The starting design was a 225-residue antibody Fv modelled against the XisI protein from Bacteroidota.

Target sequence: MDKITQYQQIILALLQEYAAIKKTLTPGITSQLLIDRENHHYQLLSIGWHNNRFTYTIAFHFDIIDGKIWIQQNNTDALIADELVEKGVSREDIVLGFVPEKAREYSGYGMG

Starting design: VH: QITLKESGPTLVKPTQTLTLTCTFSGFSLGNDNVAVSWIRQPPGKALEWLASIYRNEFTIYNPSLKSRLTVTKDTSKNQVVLTMTNMDPVDTATYYCARLDNDTFDYWGQGTLVTVSS VL: DIQMTQSPSSLSTSVGDRVTITCRASQDISNKLAWYQQKPGKAPKLLIYDASSLQSGVASRFSGSGSGTDFTFTISSLQPEDVATYFCQQYYSVLSTFGQGTKLEIK

Here is the predicted structure of the unmutated complex.
């Protein structure tokens, strides 16, 4: 199995785990897993009405770019980069996309 | 309107752990490309940057103090928490939280003086 | 490890005078320098960024210049409300460091 396919499988498994957790939390709010397999865009969001309030929140956004997993959004308190490492992604293949480029060398992850 | 405010103890004994909370409003760590930083100023001395926290996955610490510092956040409460272990009288300072935007500190809390003595 | 050295450490001058304060960096920091004003008992206030750009809402009598290692902060005509300590900050490195400050007083 090539690295990109392995990383895609890891991302999808992780997002499905979080989607299952979110389904049990709030009535009226659903999780949507938005997947572009060809261009490697992977997103989990929450959407819906609860108590007369509309929710539209992107929890995670991952891209695979040049063989590396870019974390473009993590709107949760989860240590998602560490979870990727636990699932077999090498640290240098993870890029914190929301971190300024000059600060990435202090992240312990890849530079991009 | 952007505001930050520090809260926590003003007196700590040597070897104890300091915990300070920064409560901010008018911006979001989750939605804006900014950080919250802790900076201290010993009496009569230069400001010293301690740490900056971006989104929950990324915190940068001053290397000289890294083993003693932990910064966490609670996004739902717009709070950032500084924990500094093994306090010593030389750590007596005014502690500020500030917003880091485009690498400068454009909004500051009023600061809290923390005295470390027996 | 970038050290910032300010000069002078204190300054006493008259209302209306031109005030000049300098910061020297231990290495080339391009234009990545900011100046702050800190009044007694108050938090610092950002005045100038990128060596010479005036922060929004800051009086035009404040200015900055320089690049590389030598930077200058100027108050063109000192006002009574300018009594404060002034600091430079380098942000060429993500590991920001500050000058020790210059205390400005009125005679």
């Amino acid at each position: 199995m090539d690295k990109i396919t392995q990383y895609q499988q890891i991302i999808l498994a992780l997002l499905q785990e979080y989607a299952a957790i979110k389904k049990t939390l709030t009535p009226g709010i659903t999780s949507q897993l938005l997947i572009d397999r060809e261009n490697h865009h992977y997103q989990l969001l929450s959407i819906g009405w609860h108590n007369n309030r509309f929710t539209y929140t992107i929890a995670f956004h991952f891209d695979i770019i040049d063989g590396k997993i870019w974390i473009q959004q993590n709107n949760t308190d989860a240590l998602i980069a560490d979870e990727l490492v636990e699932k077999g992604v090498s640290r240098e293949d993870i890029v914190l996309g929301f971190v300024p480029e000059k600060a990435r060398e202090y992240s312990g992850y890849g530079m991009g | 309107q952007i505001t930050l405010k520090e809260s926590g103890p003003t007196l700590v004994k040597p070897t104890q752990t300091l915990t300070l909370t920064c409560t901010f409003s008018g911006f979001s760590l989750g939605n804006d490309n900014v950080a919250v930083s802790w900076i201290r100023q010993p009496p009569g001395k230069a400001l010293e940057w301690l740490a900056s926290i971006y989104r929950n996955e990324f915190t940068i610490y001053n290397p000289s103090l890294k083993s003693r510092l932990t910064v966490t956040k609670d996004t739902s409460k717009n709070q950032v928490v500084l924990t500094m272990t093994n306090m010593d009288p030389v750590d007596t300072a005014t502690y500020y939280c500030a917003r880091l935007d485009n690498d400068t500190f454009d909004y500051w809390g009023q600061g809290t003086l923390v005295t470390v003595s027996s | 490890d970038i050290q910032m050295t300010q000069s002078p450490s204190s300054l006493s001058t008259s209302v209306g005078d031109r005030v000049t304060i300098t910061c020297r960096a231990s290495q080339d920091i391009s234009n990545k320098l900011a100046w702050y004003q800190q009044k007694p008992g108050k938090a610092p206030k950002l005045l100038i960024y990128d060596a010479s750009s005036l922060q929004s809402g800051v009086a035009s009598r404040f200015s900055g210049s320089g690049s590389g290692t030598d930077f200058t902060f100027t108050i063109s005509s000192l006002q009574p409300e300018d009594v404060a300590t002034y600091f430079c900050q380098q942000y060429y490195s993500v590991l920001s460091t500050f000058g020790q400050g210059t205390k400005l007083e009125i005679k």

Binder residues here carry a VH or VL prefix and are numbered sequentially along each chain; residues without a prefix belong to the target. All structures and outcomes are computational predictions, untested at the bench.

The Fv sat against a target helix bearing K102, A103, Y106 and S107. From CDR-H2, VH F58 and VH I60 leaned on this helix, while VH Y54 touched P100 and VH R55 hydrogen-bonded to Q73. In CDR-L3, VL V94 and VL L95 met Y106. K102 formed a salt bridge with VH D103 in CDR-H3 and a hydrogen bond with the backbone of VL Y91.

## Design 1: VH D32->T

VH D32->T was predicted to leave binding about the same. Neither aspartate nor threonine at this CDR-H1 position made a lasting target contact, so removing the charge apparently cost little. The starting design remained the running best.

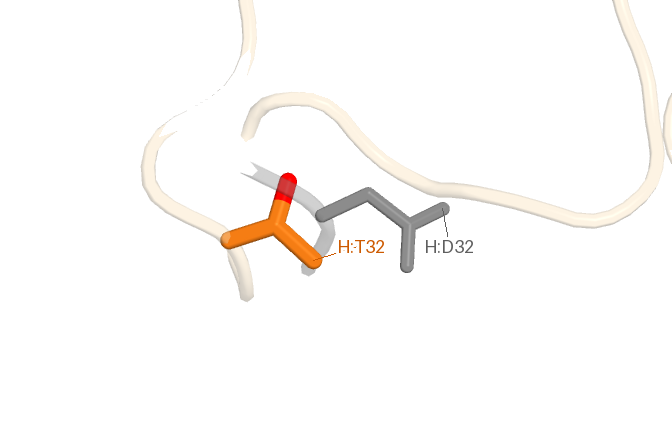
VH D32->T, with the old side chain gray and the new one orange; target residues, blue in close-ups, are too distant to appear here. Dashes in these pictures mark polar contacts in a single prediction; the description keeps to bonds found in a majority of the models.

## Design 2: VH N56->I

Predicted binding hardly moved with VH N56->I. Asparagine had only grazed T76, whereas isoleucine lay against D77 and L79. Other contacts appeared too, including a salt bridge from VH K73 to D77, but the busier interface brought no advantage, and the mutation was dropped.

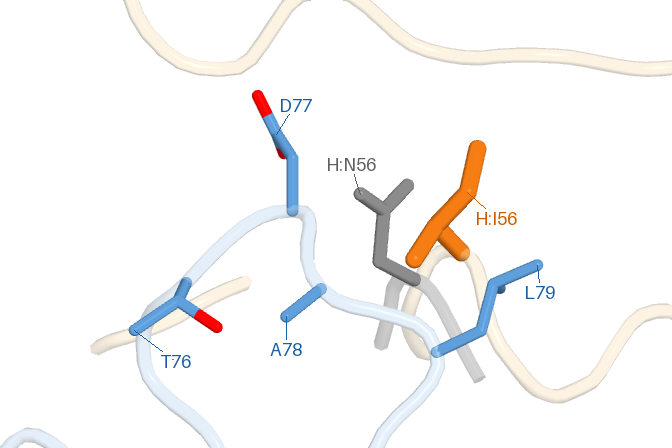
VH N56->I beside target T76, D77, A78 and L79.

## Design 3: VH Y54->H

VH Y54->H made little difference to modelled binding and was not kept. The smaller, more polar ring gave up tyrosine's contact with P100. Gains elsewhere, such as VH E57 reaching L79, may have offset the loss.

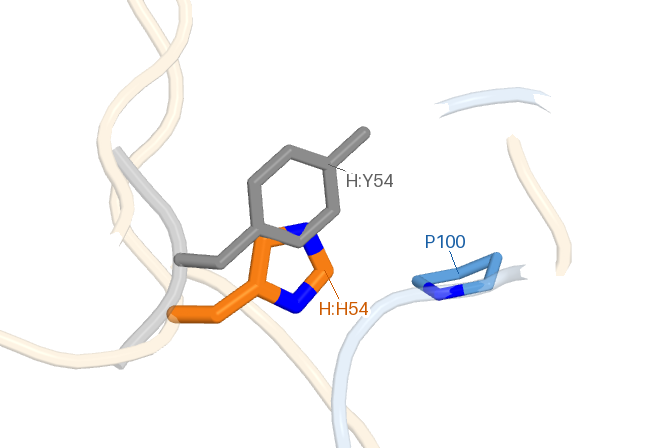
VH Y54->H near target P100.

## Design 4: VL Y91->D

With VL Y91->D, expected binding was essentially unchanged. The hydrogen bond to K102 survived, as makes sense for a bond formed by the backbone, which both residues share. Tyrosine stayed.

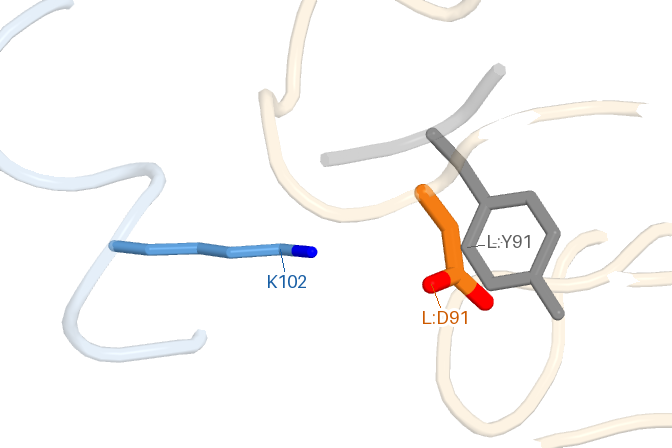
VL Y91->D next to target K102.

## Design 5: VH F58->L

VH F58->L was predicted to boost binding and gave a new running best. Leucine kept phenylalanine's contacts with V99, A103, Y106 and S107 but let go of L96. Neighbouring VH E57 now touched L96 and L79, and VH K73 paired with D77. A smaller hydrophobic side chain may have let the loop settle more comfortably.

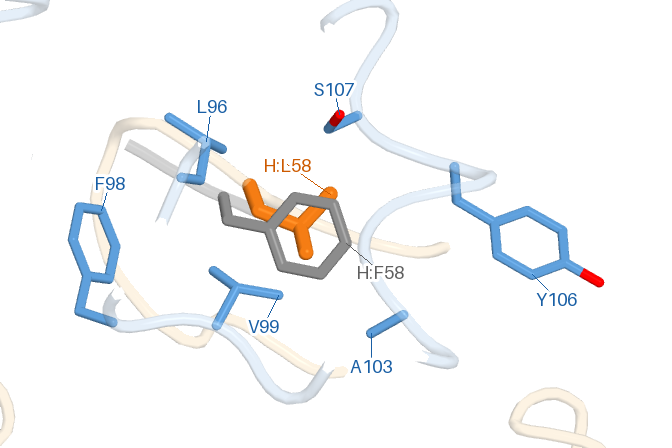
VH F58->L among target L96, V99, A103, Y106 and S107.

## Design 6: VH Y54->F

The prediction for VH Y54->F was diminished binding, so tyrosine was retained. Without its hydroxyl, the ring still met P100 but lost A103, and VH E57 slipped off L96 and F98. In this background, tyrosine seemed to help position the surrounding loop.

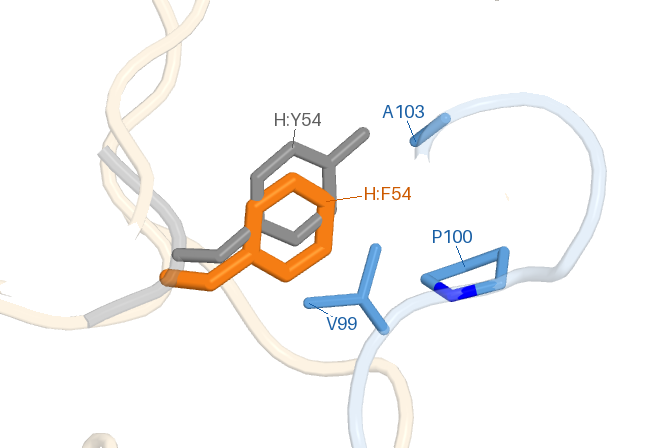
VH Y54->F with target V99, P100 and A103.

## Design 7: VH L58->T

VH L58->T was predicted to diminish binding sharply. Leucine had covered V99, A103, Y106 and S107, but with threonine the Fv could not be placed reliably. A shorter, polar side chain probably served this largely hydrophobic patch poorly.

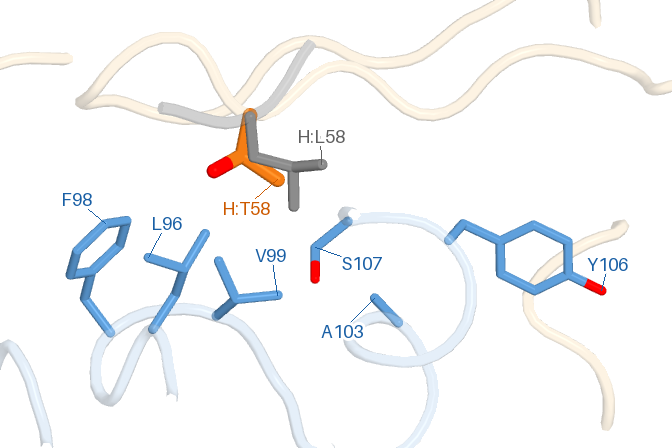
VH L58->T facing target V99, A103, Y106 and S107.

## Design 8: VH I60->L

Modelled binding fell steeply with VH I60->L. Isoleucine had rested on Y106, and its isomer yielded no trustworthy arrangement of the complex. Both are hydrophobic, so the position of the branch may matter, although the contacts alone did not explain so large a loss.

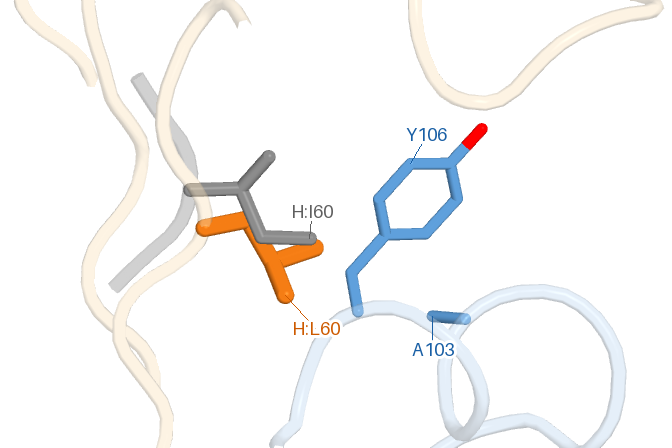
VH I60->L beside target A103 and Y106.

## Design 9: VH E57->R

VH E57->R greatly diminished predicted binding. In the running best, glutamate hydrogen-bonded to N74 and the backbone of I80 and A81, while touching L79, I80, L96 and F98. A carboxylate suits the exposed backbone NH groups at the start of a helix. Arginine, long and positive, cannot accept such bonds, which may be why no dependable binding geometry emerged.

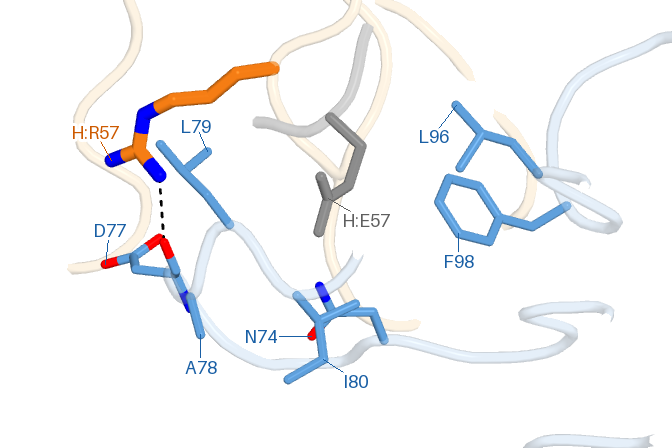
VH E57->R among target N74, L79, I80, L96 and F98.

## Design 10: VL L95->M

VL L95->M was neutral for predicted binding. Methionine lay against Y106 as leucine had, suggesting some tolerance for hydrophobic shape here. The running best still carried only VH F58->L.

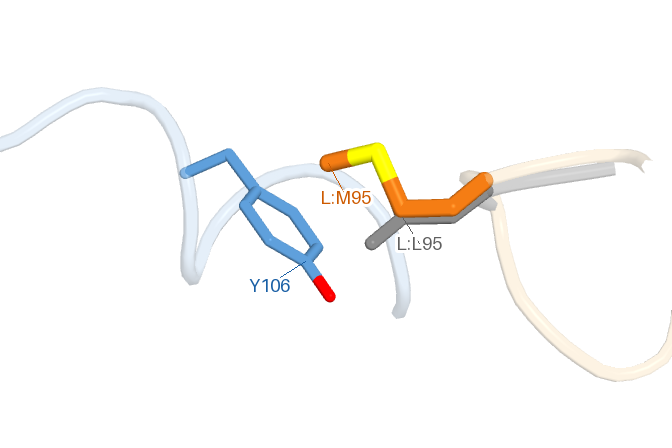
VL L95->M against target Y106.

## Design 11: VH R55->N

A large boost in binding was predicted for VH R55->N, which joined the running best. Arginine had touched N74 and F98 and hydrogen-bonded to the N74 backbone; asparagine kept only F98. Meanwhile VH N33 reached P100 and VH Y54 gained V99, though VH E57 and VH L58 shed some packing. Removing a bulky, charged side chain may have eased the fit, but the contacts did not account for the size of the gain.

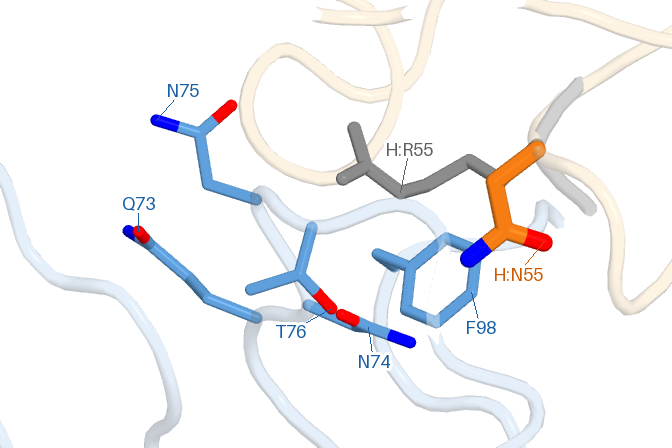
VH R55->N near target Q73, N74 and F98.

## Design 12: VH D32->T

On the updated running best, VH D32->T left expected binding about level. Threonine just brushed F98, where aspartate had made no stable contact. The position still looked peripheral, and the mutation was set aside.

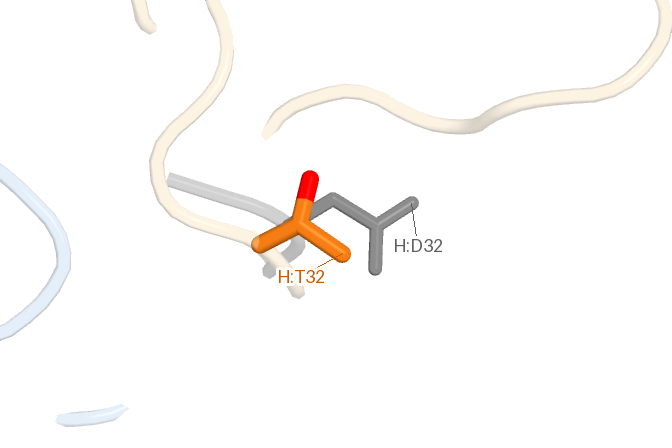
VH D32->T, with no target residue near enough to draw.

## Design 13: VH E57->N

VH E57->N was predicted to diminish binding. Asparagine held on to L79 and the I80 backbone but lost the hydrogen bonds to N74 and the A81 backbone. Together with the arginine result, this suggested that the site favored glutamate's reach and negative charge.

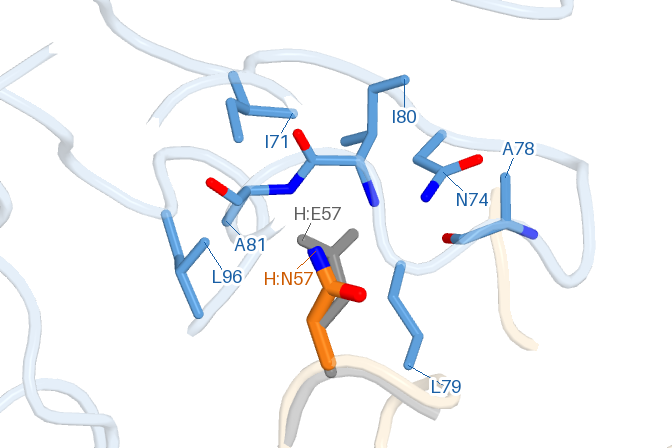
VH E57->N with target N74, L79, I80 and A81.

## Design 14: VH Y54->L

Computed binding diminished with VH Y54->L. Tyrosine had spanned V99, P100 and A103, whereas leucine reached only V99. VH N33 also lost P100, and VH I60 lost A103. Leucine was probably too short to stand in for the broad ring and its hydroxyl.

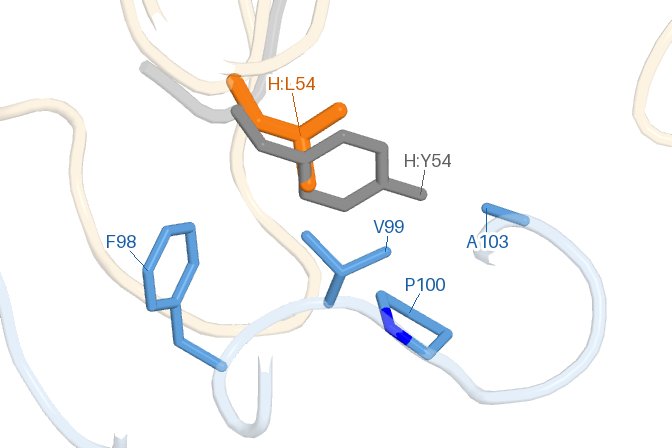
VH Y54->L beside target F98, V99, P100 and A103.

## Design 15: VH N56->H

VH N56->H was expected to diminish binding. Asparagine had only skimmed D77 and L79, while histidine pressed against both and hydrogen-bonded to the D77 backbone. These contacts did not explain the decline, but as with isoleucine, touching more of this target loop brought no benefit.

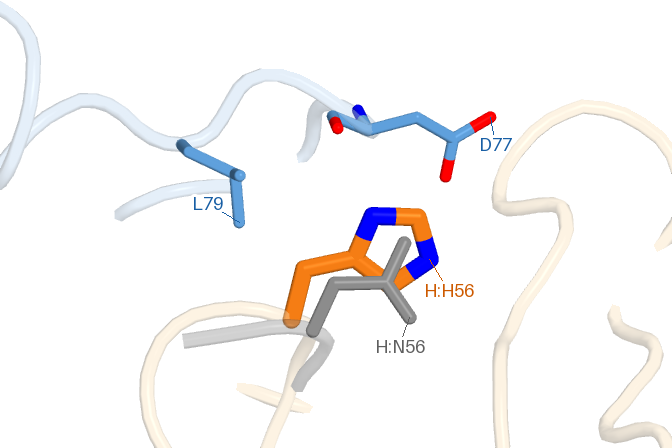
VH N56->H next to target D77 and L79.

## Design 16: VH L58->D

For VH L58->D, the prediction was severely diminished binding. No reliable complex emerged once aspartate replaced the leucine lying against V99, Y106 and S107. Burying a charge there would likely be costly, consistent with the threonine result. Leucine stayed.

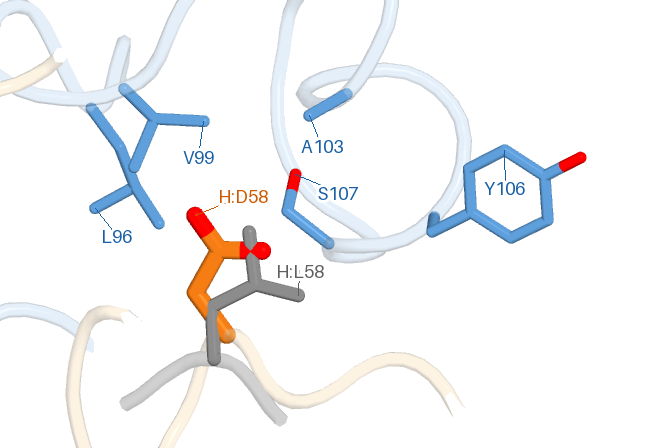
VH L58->D laid onto the earlier design's pose, with target L96, V99, A103, Y106 and S107.

## Design 17: VH A35->F

VH A35->F was predicted to boost binding and was kept. Alanine in CDR-H1 had made no lasting target contact, but phenylalanine reached P100, which VH N33 released. Aromatic faces pack well against proline rings, a plausible source of the gain. Elsewhere VH L58 regained A103, and framework residue VH T75 met D77 as the VH K73 salt bridge disappeared.

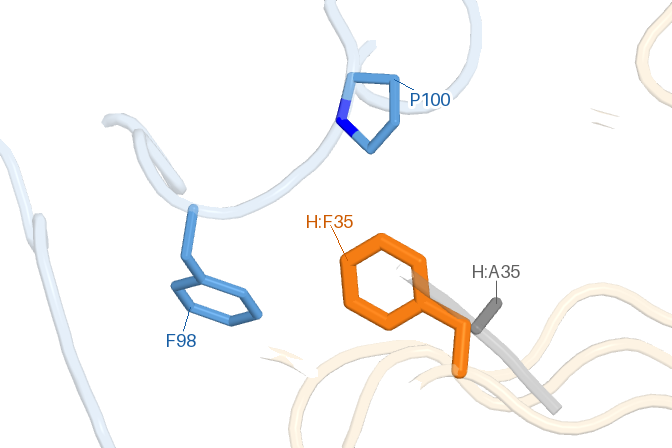
VH A35->F with target F98 and P100.

## The overall best design

The best design combined VH A35->F/R55->N/F58->L, which together were predicted to boost binding greatly over the start, with a confidently modelled interface.

Final design: VH: QITLKESGPTLVKPTQTLTLTCTFSGFSLGNDNVFVSWIRQPPGKALEWLASIYNNELTIYNPSLKSRLTVTKDTSKNQVVLTMTNMDPVDTATYYCARLDNDTFDYWGQGTLVTVSS VL: DIQMTQSPSSLSTSVGDRVTITCRASQDISNKLAWYQQKPGKAPKLLIYDASSLQSGVASRFSGSGSGTDFTFTISSLQPEDVATYFCQQYYSVLSTFGQGTKLEIK

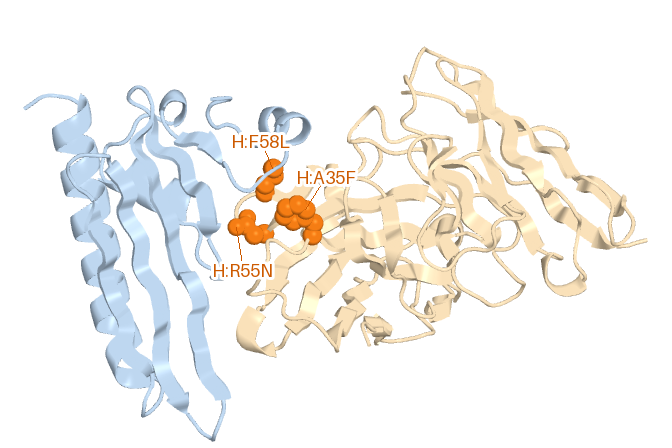
The final complex, with the target pale blue, the binder pale orange and side chains that differ from the start as orange spheres.

The predictions favored an interface carried by CDR-H2. Its polar anchor was glutamate at VH 57, bonding to N74 and the backbone of I80 and A81. Its hydrophobic anchors were leucine at VH 58 and isoleucine at VH 60, on the patch around A103 and Y106. Around P100, the preference was for tyrosine at VH 54 and phenylalanine at VH 35, with a compact asparagine at VH 55 against F98. VH D103 and the VL Y91 backbone held K102, while VL V94 and VL L95 added hydrophobic cover for Y106.

The same predictions argued against polar or charged residues at VH 58, arginine at VH 55, a shorter or positive side chain at VH 57, and histidine at VH 56. Even conservative swaps at VH 54 and VH 60 could be costly, so on this target a close fit appeared to matter more than added contacts.